User: The target is a DNA polymerase Y-family little finger domain-containing protein from a Chthoniobacterales bacterium.

Target sequence: MPEFMLDLPVRKLWGIGQVTEQKLETMAVHTCGELQRFSRMELTEHFGKFGLELYDQCRGIDERPVEPDRERKSLSTEETFSTDLETLEECEEKLPELFEELAAEVAQKAATRVITKIFVKLKFSDFNRTTVERAGLPLSLENLRILLAEGFARTGKNVRLLGVGVRFANVPTSEAQLNLL

Starting minibinder: QHHEEEEEEEEELMRIIIAILNRIINLMQLLRNALRKGGGADPEVIIFLINQIINRIVLLEVLLKELRRRQQ

Structure prediction before any mutation:
Amino acid sequence: MPEFMLDLPVRKLWGIGQVTEQKLETMAVHTCGELQRFSRMELTEHFGKFGLELYDQCRGIDERPVEPDRERKSLSTEETFSTDLETLEECEEKLPELFEELAAEVAQKAATRVITKIFVKLKFSDFNRTTVERAGLPLSLENLRILLAEGFARTGKNVRLLGVGVRFANVPTSEAQLNLL
Amino acid sequence: QHHEEEEEEEEELMRIIIAILNRIINLMQLLRNALRKGGGADPEVIIFLINQIINRIVLLEVLLKELRRRQQ
């Protein structure tokens, strides 16, 4: 584990943006191994409180950053039913509320993220589960209905849980936008 | 107090709405630019941009409903 860190680029550490990376570059630091040569005090002098996080992060130690919207791979909402649903129509009746909850969560937590897939999750009365996902379709109630129908047809068992969700692209960059010009 | 919290929540909701609107405008400009590339407009890029605009419109619709609810 520590040997893996020696060659890891510092930009892979959580919380390092362009300003911090440029500062590390002026210090001749490009990898976590190079960053490990600085004491806790030296890093605090250069980066303040953040220097303490850098000291631990470059050693693979401890506290994970809590910035889920940048590292979030997906977002979903779901409901477990007190009585299992028997028909596709019953499941379809649940979709509008789940869809609105999902859209609100995406707007609140991940509004800037690029959605690449949508999905529907089913858990059945026998505890088996299936997830139907699709790229190339926008998030919409109609598209979720299509995926729901596909997943419902897979087993014929009653539905205990229905969920809907989206998957995000890896962290979007302003360079990707410029390249489209 | 509750009034201050409601005003802060509404202001944050407005900021998110404005950010989404600005993103839609940027995506529409990217779409316009992609369509103007002679002989080489990639259908997959065009579809991708349209889907991202639709995704933002869906989020916007939900947030506008919430904004109206808070103003009543």
């Amino acid at each position: 584990m520590p040997e893996f860190m020696l060659d890891l680029p510092v930009r892979k550490l959580w919380g390092i943006g362009q300003v911090t990376e440029q500062k590390l570059e002026t210090m001749a630091v490009h990898t976590c191994g190079e960053l490990q040569r600085f004491s806790r005090m030296e890093l605090t002098e250069h980066f303040g409180k953040f220097g303490l996080e850098l000291y631990d992060q470059c050693r693979g130690i401890d506290e994970r950053p809590v910035e889920p919207d940048r590292e979030r791979k997906s977002l979903s909402t779901e409901e477990t039913f007190s009585t299992d649903l028997e028909t596709l129509e019953e499941c379809e009746e649940k979709l509008p509320e789940l869809f609105e909850e999902l859209a609100a969560e995406v707007a609140q937590k991940a509004a800037t993220r690029v959605i690449t897939k949508i999905f529907v999750k089913l858990k059945f009365s026998d505890f088996n589960r299936t997830t139907v996902e699709r790229a190339g379709l926008p998030l919409s109630l109609e598209n979720l209905r299509i995926l729901l129908a596909e997943g419902f047809a897979r087993t014929g068992k009653n539905v205990r849980l229905l969920g809907v969700g989206v998957r995000f692209a890896n962290v979007p960059t302003s360079e990707a936008q410029l390249n489209l010009l | 107090q509750h009034h201050e919290e409601e005003e802060e929540e509404e202001e944050e909701l407005m900021r998110i709405i404005i950010a989404i609107l600005n993103r839609i405008i940027n995506l529409m400009q990217l779409l316009r630019n992609a369509l103007r590339k002679g002989g080489g407009a990639d259908p997959e890029v065009i579809i991708f941009l349209i889907n991202q605009i639709i995704n933002r419109i869906v989020l916007l619709e939900v947030l506008l409903k919430e904004l109206r609810r808070r103003q009543q």

Advisor: All structures and changes in binding described here are computational predictions, not observations.

User: What does A19T/N51V/L63I do to the binder?

Advisor: It is predicted to be beneficial and becomes the reference. On the binder's second helix, V51 gives up a hydrogen bond to the backbone of target G136 but still packs on P138, while I63 takes over the contact with A107. On its first helix, T19 now grazes target A111 and T112, and I16 reaches Q108 as the pose shifts. Valine may suit the nonpolar proline ring, but no substitution can be credited alone.

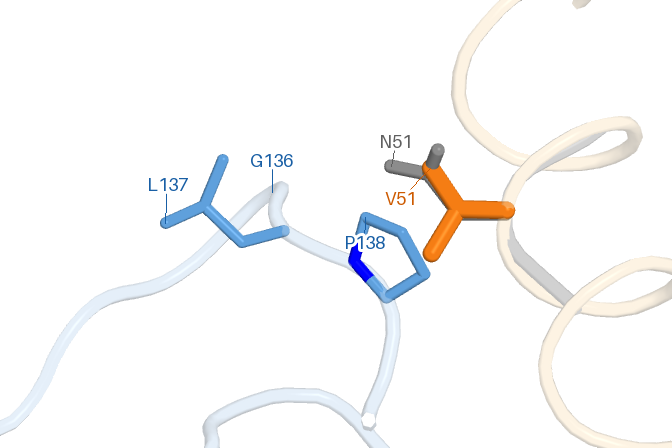
N51V near target G136, L137 and P138, with the old side chain overlaid in gray, the new one orange and target residues blue. Throughout, dashed lines are the polar contacts of just the one model drawn; the discussion ignores those that don't recur across predictions.

User: What about I16W/R23I/R56E?

Advisor: This variant is predicted to be strongly deleterious, with no reliable pose. In the reference, binder R56 donates hydrogen bonds to the backbone of target T112 and R113, which glutamate cannot do. Tryptophan may also be too large for the place I16 occupies against target A107 and Q108.

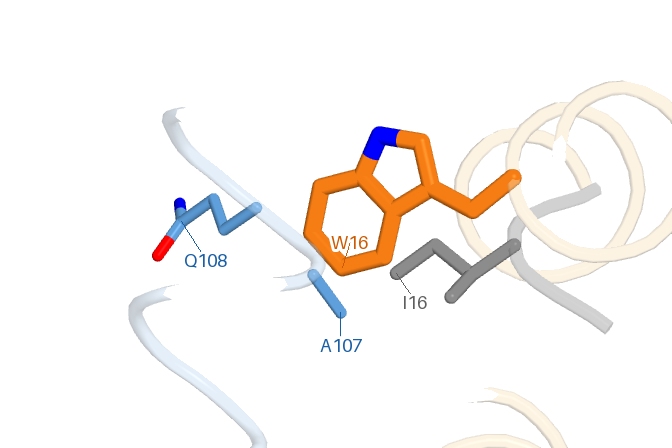
I16W beside target A107 and Q108.

User: And E6R/I20V/K65R?

Advisor: It is expected to hurt. Binder R65 preserves the salt bridge to target E100, position 6 stays out of contact, and V20 loses only a faint touch on A107. The pose moves, but the contacts offer little explanation.

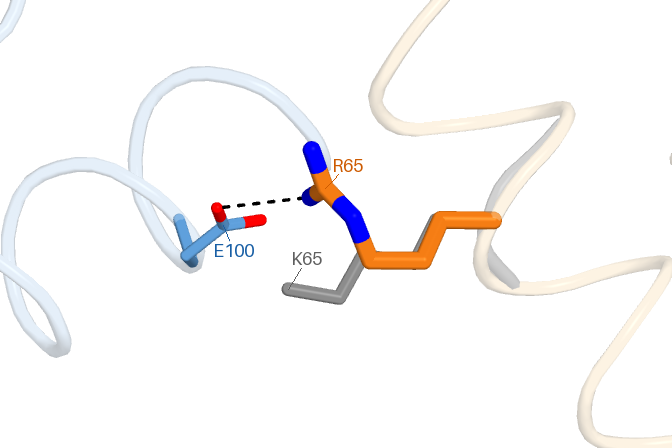
K65R beside target E100, with the old binder overlaid.

User: How does I20V/I54S/V58L fare?

Advisor: It is predicted to destabilize the complex. Binder L58 adds target L139 to its contact with F99, and S54 still meets P138, though with less nonpolar surface. The binder shifts and gains contacts elsewhere, but V20 leaves the target, I16 loses A107 and Q108, and N55 loses I115. Those losses may outweigh the gains.

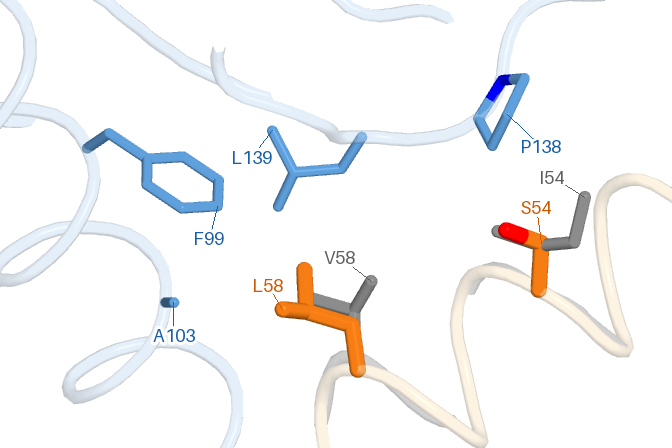
V58L and I54S near target F99, P138 and L139, with the old binder overlaid.

User: What happens with T19I/L30R/F48W?

Advisor: The change is predicted to be neutral, so the reference stays. Binder L30 packs only on target L181, whereas R30 hydrogen-bonds to the backbone from N179 to L181. W48 keeps V114 and adds L180 and L181, while I19 remains peripheral. Extra contacts with the target's tail seem to bring little, perhaps because chain ends are often mobile.

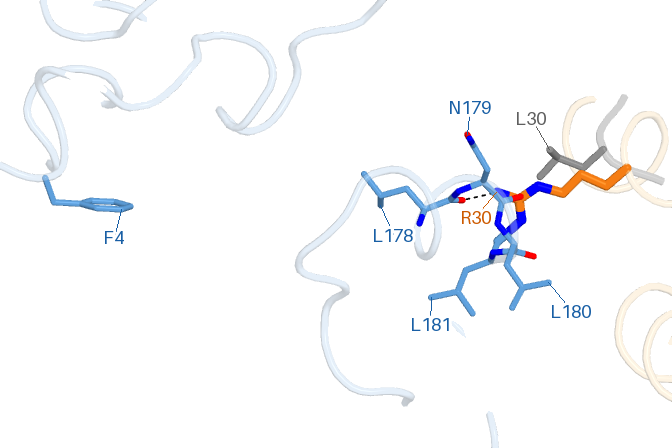
L30R beside target N179, L180 and L181.

User: And F48I/R56K/L59M?

Advisor: This is predicted to be harmless, though no improvement. Binder I48 lets go of target V114. K56 bonds to the backbone of A111 and R113 in place of T112 and R113, and M59 keeps V106 and A107 while losing A103. Lysine and methionine plausibly preserve what matters: a positive hydrogen-bond donor and a flexible nonpolar chain.

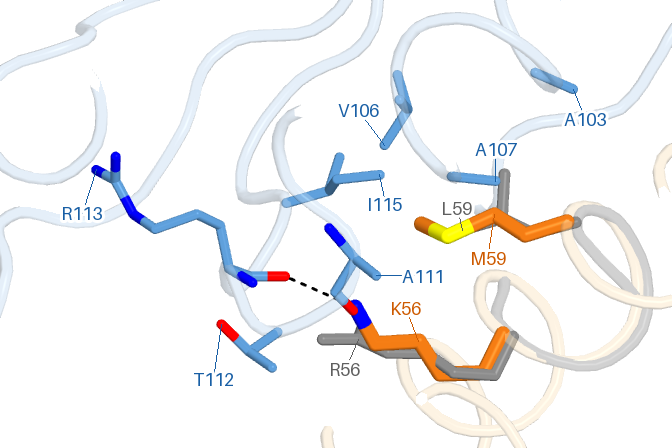
L59M and R56K near target V106, A107, A111 and R113, with the old binder overlaid.

User: What does Q52E/N55L/L59V do?

Advisor: It is expected to hurt badly, and no dependable pose emerges. In the reference, binder Q52 and N55 hydrogen-bond to the backbone of target I115 and L139, respectively. Leucine has no polar group for that job, glutamate lacks the amide's donor, and V59 may be too short to replace leucine.

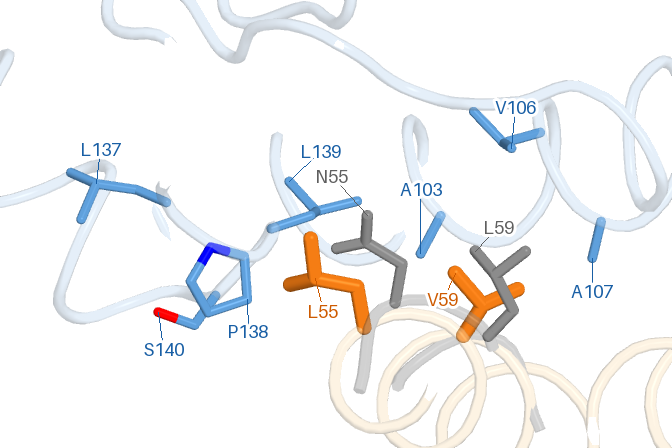
L59V and N55L near target A103, V106, A107 and L139, laid onto the reference pose.

User: How about I16F/Q29T/F48I?

Advisor: The variant is predicted to be very harmful, leaving the binding mode uncertain. F48I appears in a neutral variant and binder Q29 has no steady contact, so suspicion falls on F16, whose ring may crowd target A107 and Q108.

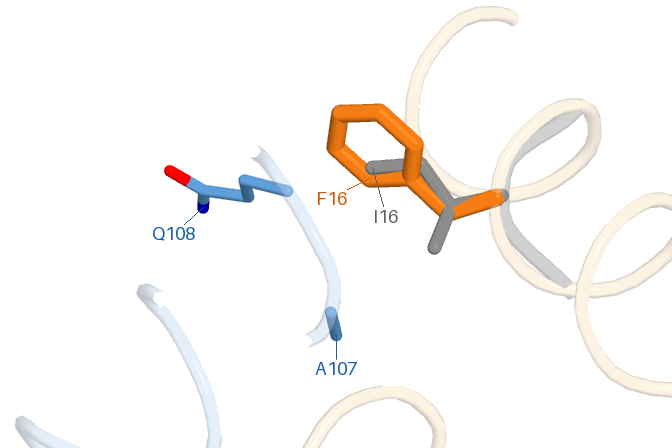
I16F beside target A107 and Q108, laid onto the reference pose.

User: And R23N/L59Y/V62E?

Advisor: It is predicted to destabilize the complex greatly, with no trustworthy pose. Binder L59 and V62 normally cover target A103, A104, V106 and A107. A bulky tyrosine and a charged glutamate probably fit this nonpolar helix face poorly. The replaced R23 only brushes target T112.

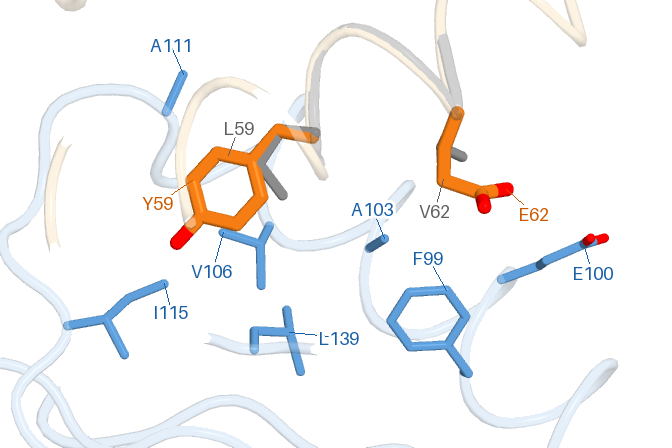
L59Y and V62E near target E100, A103 and V106, laid onto the reference pose.

User: What about L30W/V45L/L59F?

Advisor: This is predicted to be strongly deleterious. Binder W30 loses target L181, and position 45 remains out of contact. F59 keeps V106 and A107 but trades A103 for I115, while I16 loses A107 and N55 loses I115. The ring may be pushing the binder out of position.

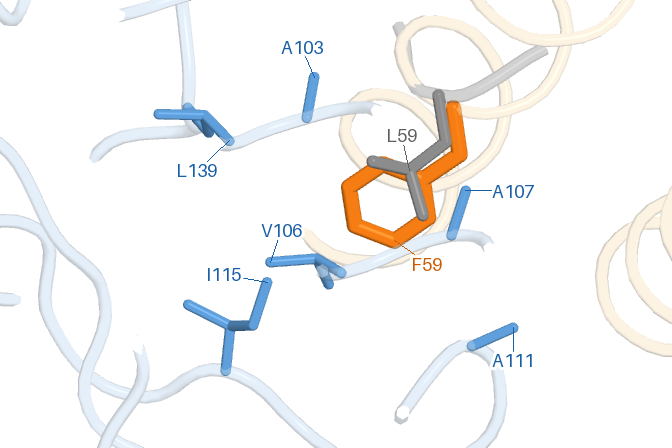
L59F among target A103, V106, A107 and I115.

User: How does F48P/V62I/I63V fare?

Advisor: It is expected to hurt. Binder I62 adds target E100 to A103 and A104, but the shorter V63 hardly reaches A107. P48 loses V114, a loss tolerated with isoleucine, although proline could also distort the binder's helix.

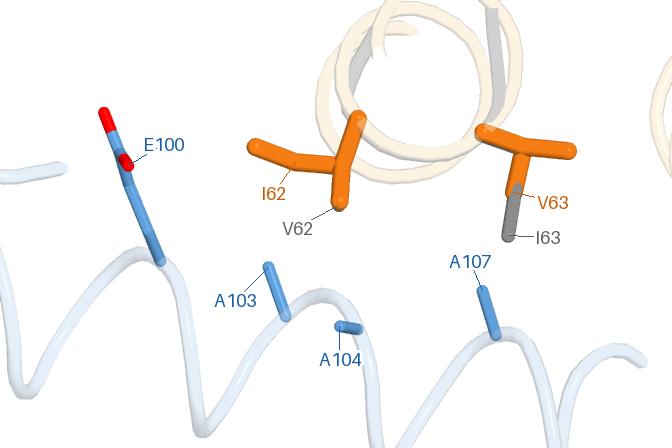
V62I and I63V near target E100, A103, A104 and A107, with the old binder overlaid.

User: And R23A/Q52R/V62I?

Advisor: The substitutions are predicted to be very harmful together, and the pose is unresolved. Arginine may be too long to reproduce the bond from binder Q52 to the backbone of target I115. A23 shortens a side chain near T112 and I62 enlarges one against A103 and A104, so either could contribute.

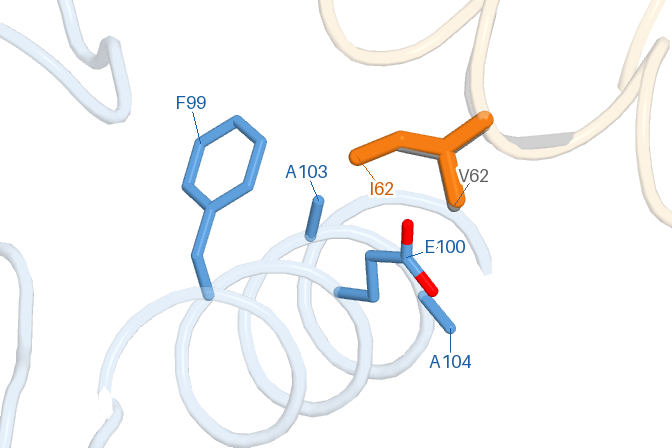
V62I near target A103 and A104, laid onto the reference pose.

User: What does L30F/V58F/K65Q do?

Advisor: It is predicted to destabilize the complex severely, with no reliable placement. Neutral Q65 cannot form the binder's salt bridge to target E100, and the new rings may fit poorly where V58 meets target F99 and L30 meets L181.

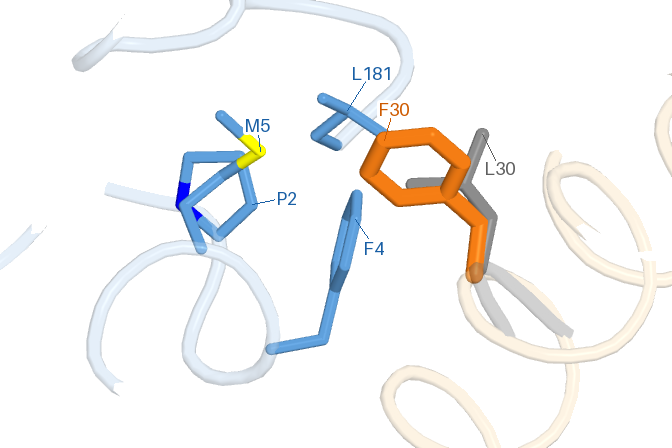
L30F near target F4, M5 and L181, laid onto the reference pose.

User: And I20V/L30F/N33V?

Advisor: This too is expected to hurt badly and yields no clear pose. Binder I20 lightly touches target A107 and A111, L30 rests on L181, and N33 has no steady partner. Such sparse contacts do not explain so large an effect.

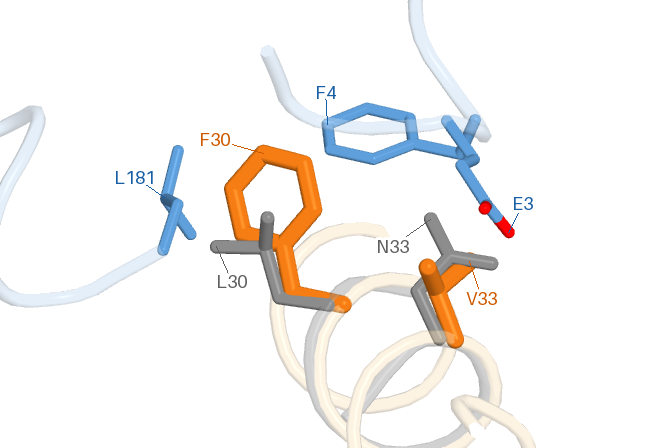
L30F and N33V near target E3, F4 and L181, laid onto the reference pose.

User: What happens with N33R/I54L/V58L?

Advisor: It is predicted to be deleterious. Binder R33 stays off the target, L54 keeps target P138, and L58 again reaches L139 as well as F99. Despite gains elsewhere, I16 loses A107 and Q108, and L59 loses A103. Both V58L variants detach I16, hinting that extra bulk at 58 disturbs the fit.

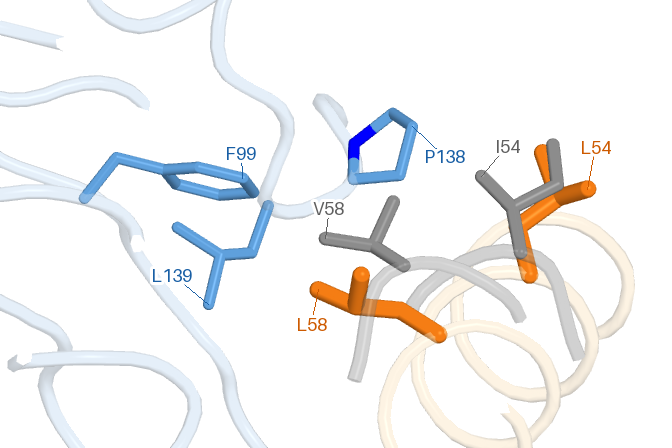
V58L and I54L beside target F99, P138 and L139.

User: How about I20A/Q29M/I63V?

Advisor: The variant is predicted to be very harmful. Binder A20 loses its light contacts, V63 only skims target A107, and M29 has no partner. The pose shifts, and R56 loses its bond to target T112. Trimming both 20 and 63 may remove support around A107.

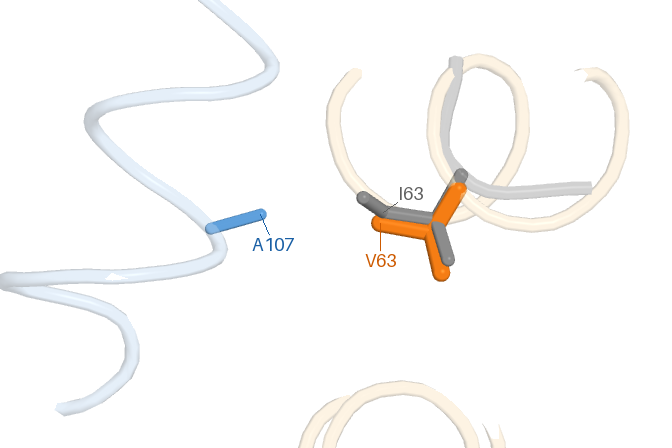
I63V beside target A107.

User: What does Q1S/R23V/L35I do?

Advisor: It is predicted to stabilize the complex and becomes the reference. Binder V23 packs against target T112, which arginine only brushes, while positions 1 and 35 make no steady contact. Compact valine may suit threonine's methyl group. It is not tested alone, however, and the unfavorable variants with isoleucine, asparagine or alanine here also alter other interface positions.

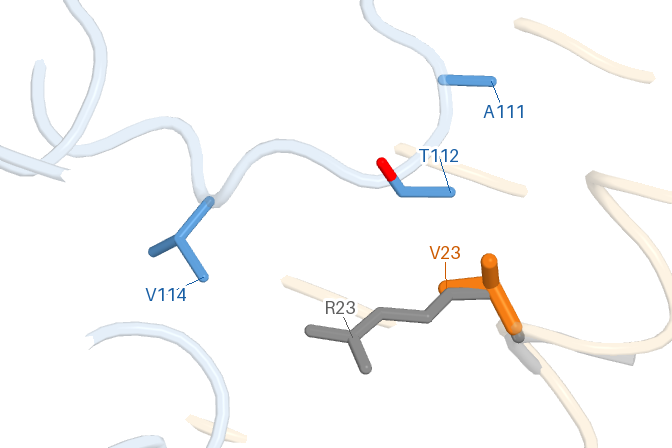
R23V near target A111, T112 and V114.

User: And I16T/K37R/V45T?

Advisor: It is predicted to be neutral and is not carried forward. Binder T16 keeps target A107 but loses Q108, and positions 37 and 45 remain out of contact. The pose shifts and R56 loses its bond to T112, at no apparent net cost.

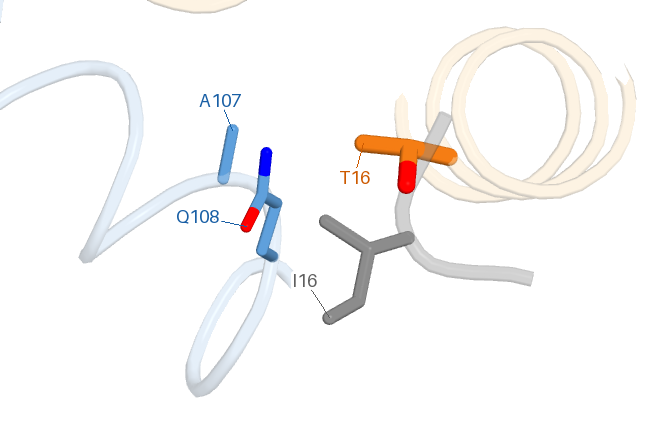
I16T beside target A107 and Q108.

User: Which design is best overall?

Advisor: The one carrying Q1S/A19T/R23V/L35I/N51V/L63I. It has a confidently modelled interface and is predicted to be a large improvement on the start.

Final sequence: SHHEEEEEEEEELMRIIITILNVIINLMQLLRNAIRKGGGADPEVIIFLIVQIINRIVLLEVILKELRRRQQ

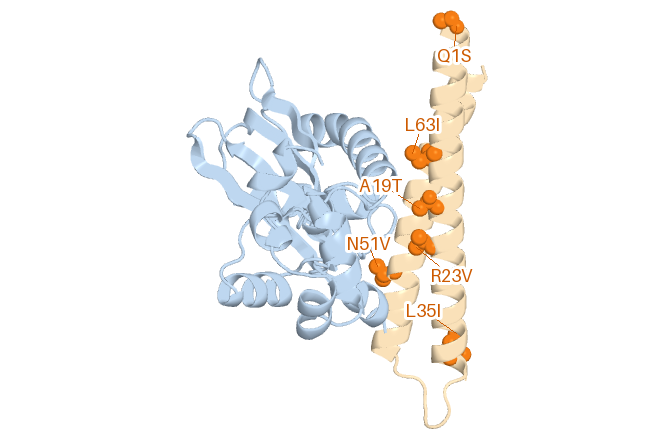
The final complex, with the target pale blue, the binder pale orange and side chains that differ from the start as orange spheres.

User: What does this target want from a binder?

Advisor: The predictions favor modestly sized nonpolar side chains against the target helix from F99 to Q108: binder V58, V62, I63, leucine or methionine at 59, and isoleucine or threonine at 16. They also favor V23 against target T112, and V51 and I54 against P138.

Around that packing, the favored designs bond to the target's loop backbone through binder Q52, N55 and arginine or lysine at 56, and pair K65 with target E100. Binder position 48 is more tolerant, and added contacts with the target's tail bring no predicted gain.

Since substitutions always come in groups, the warnings are inferences. The predictions argue against aromatic rings at binder positions 16, 30, 58 and 59, larger residues at 58 and 62, smaller ones at 20 and 63, negative charge at 56 or 62, and replacing the amides at 52 and 55.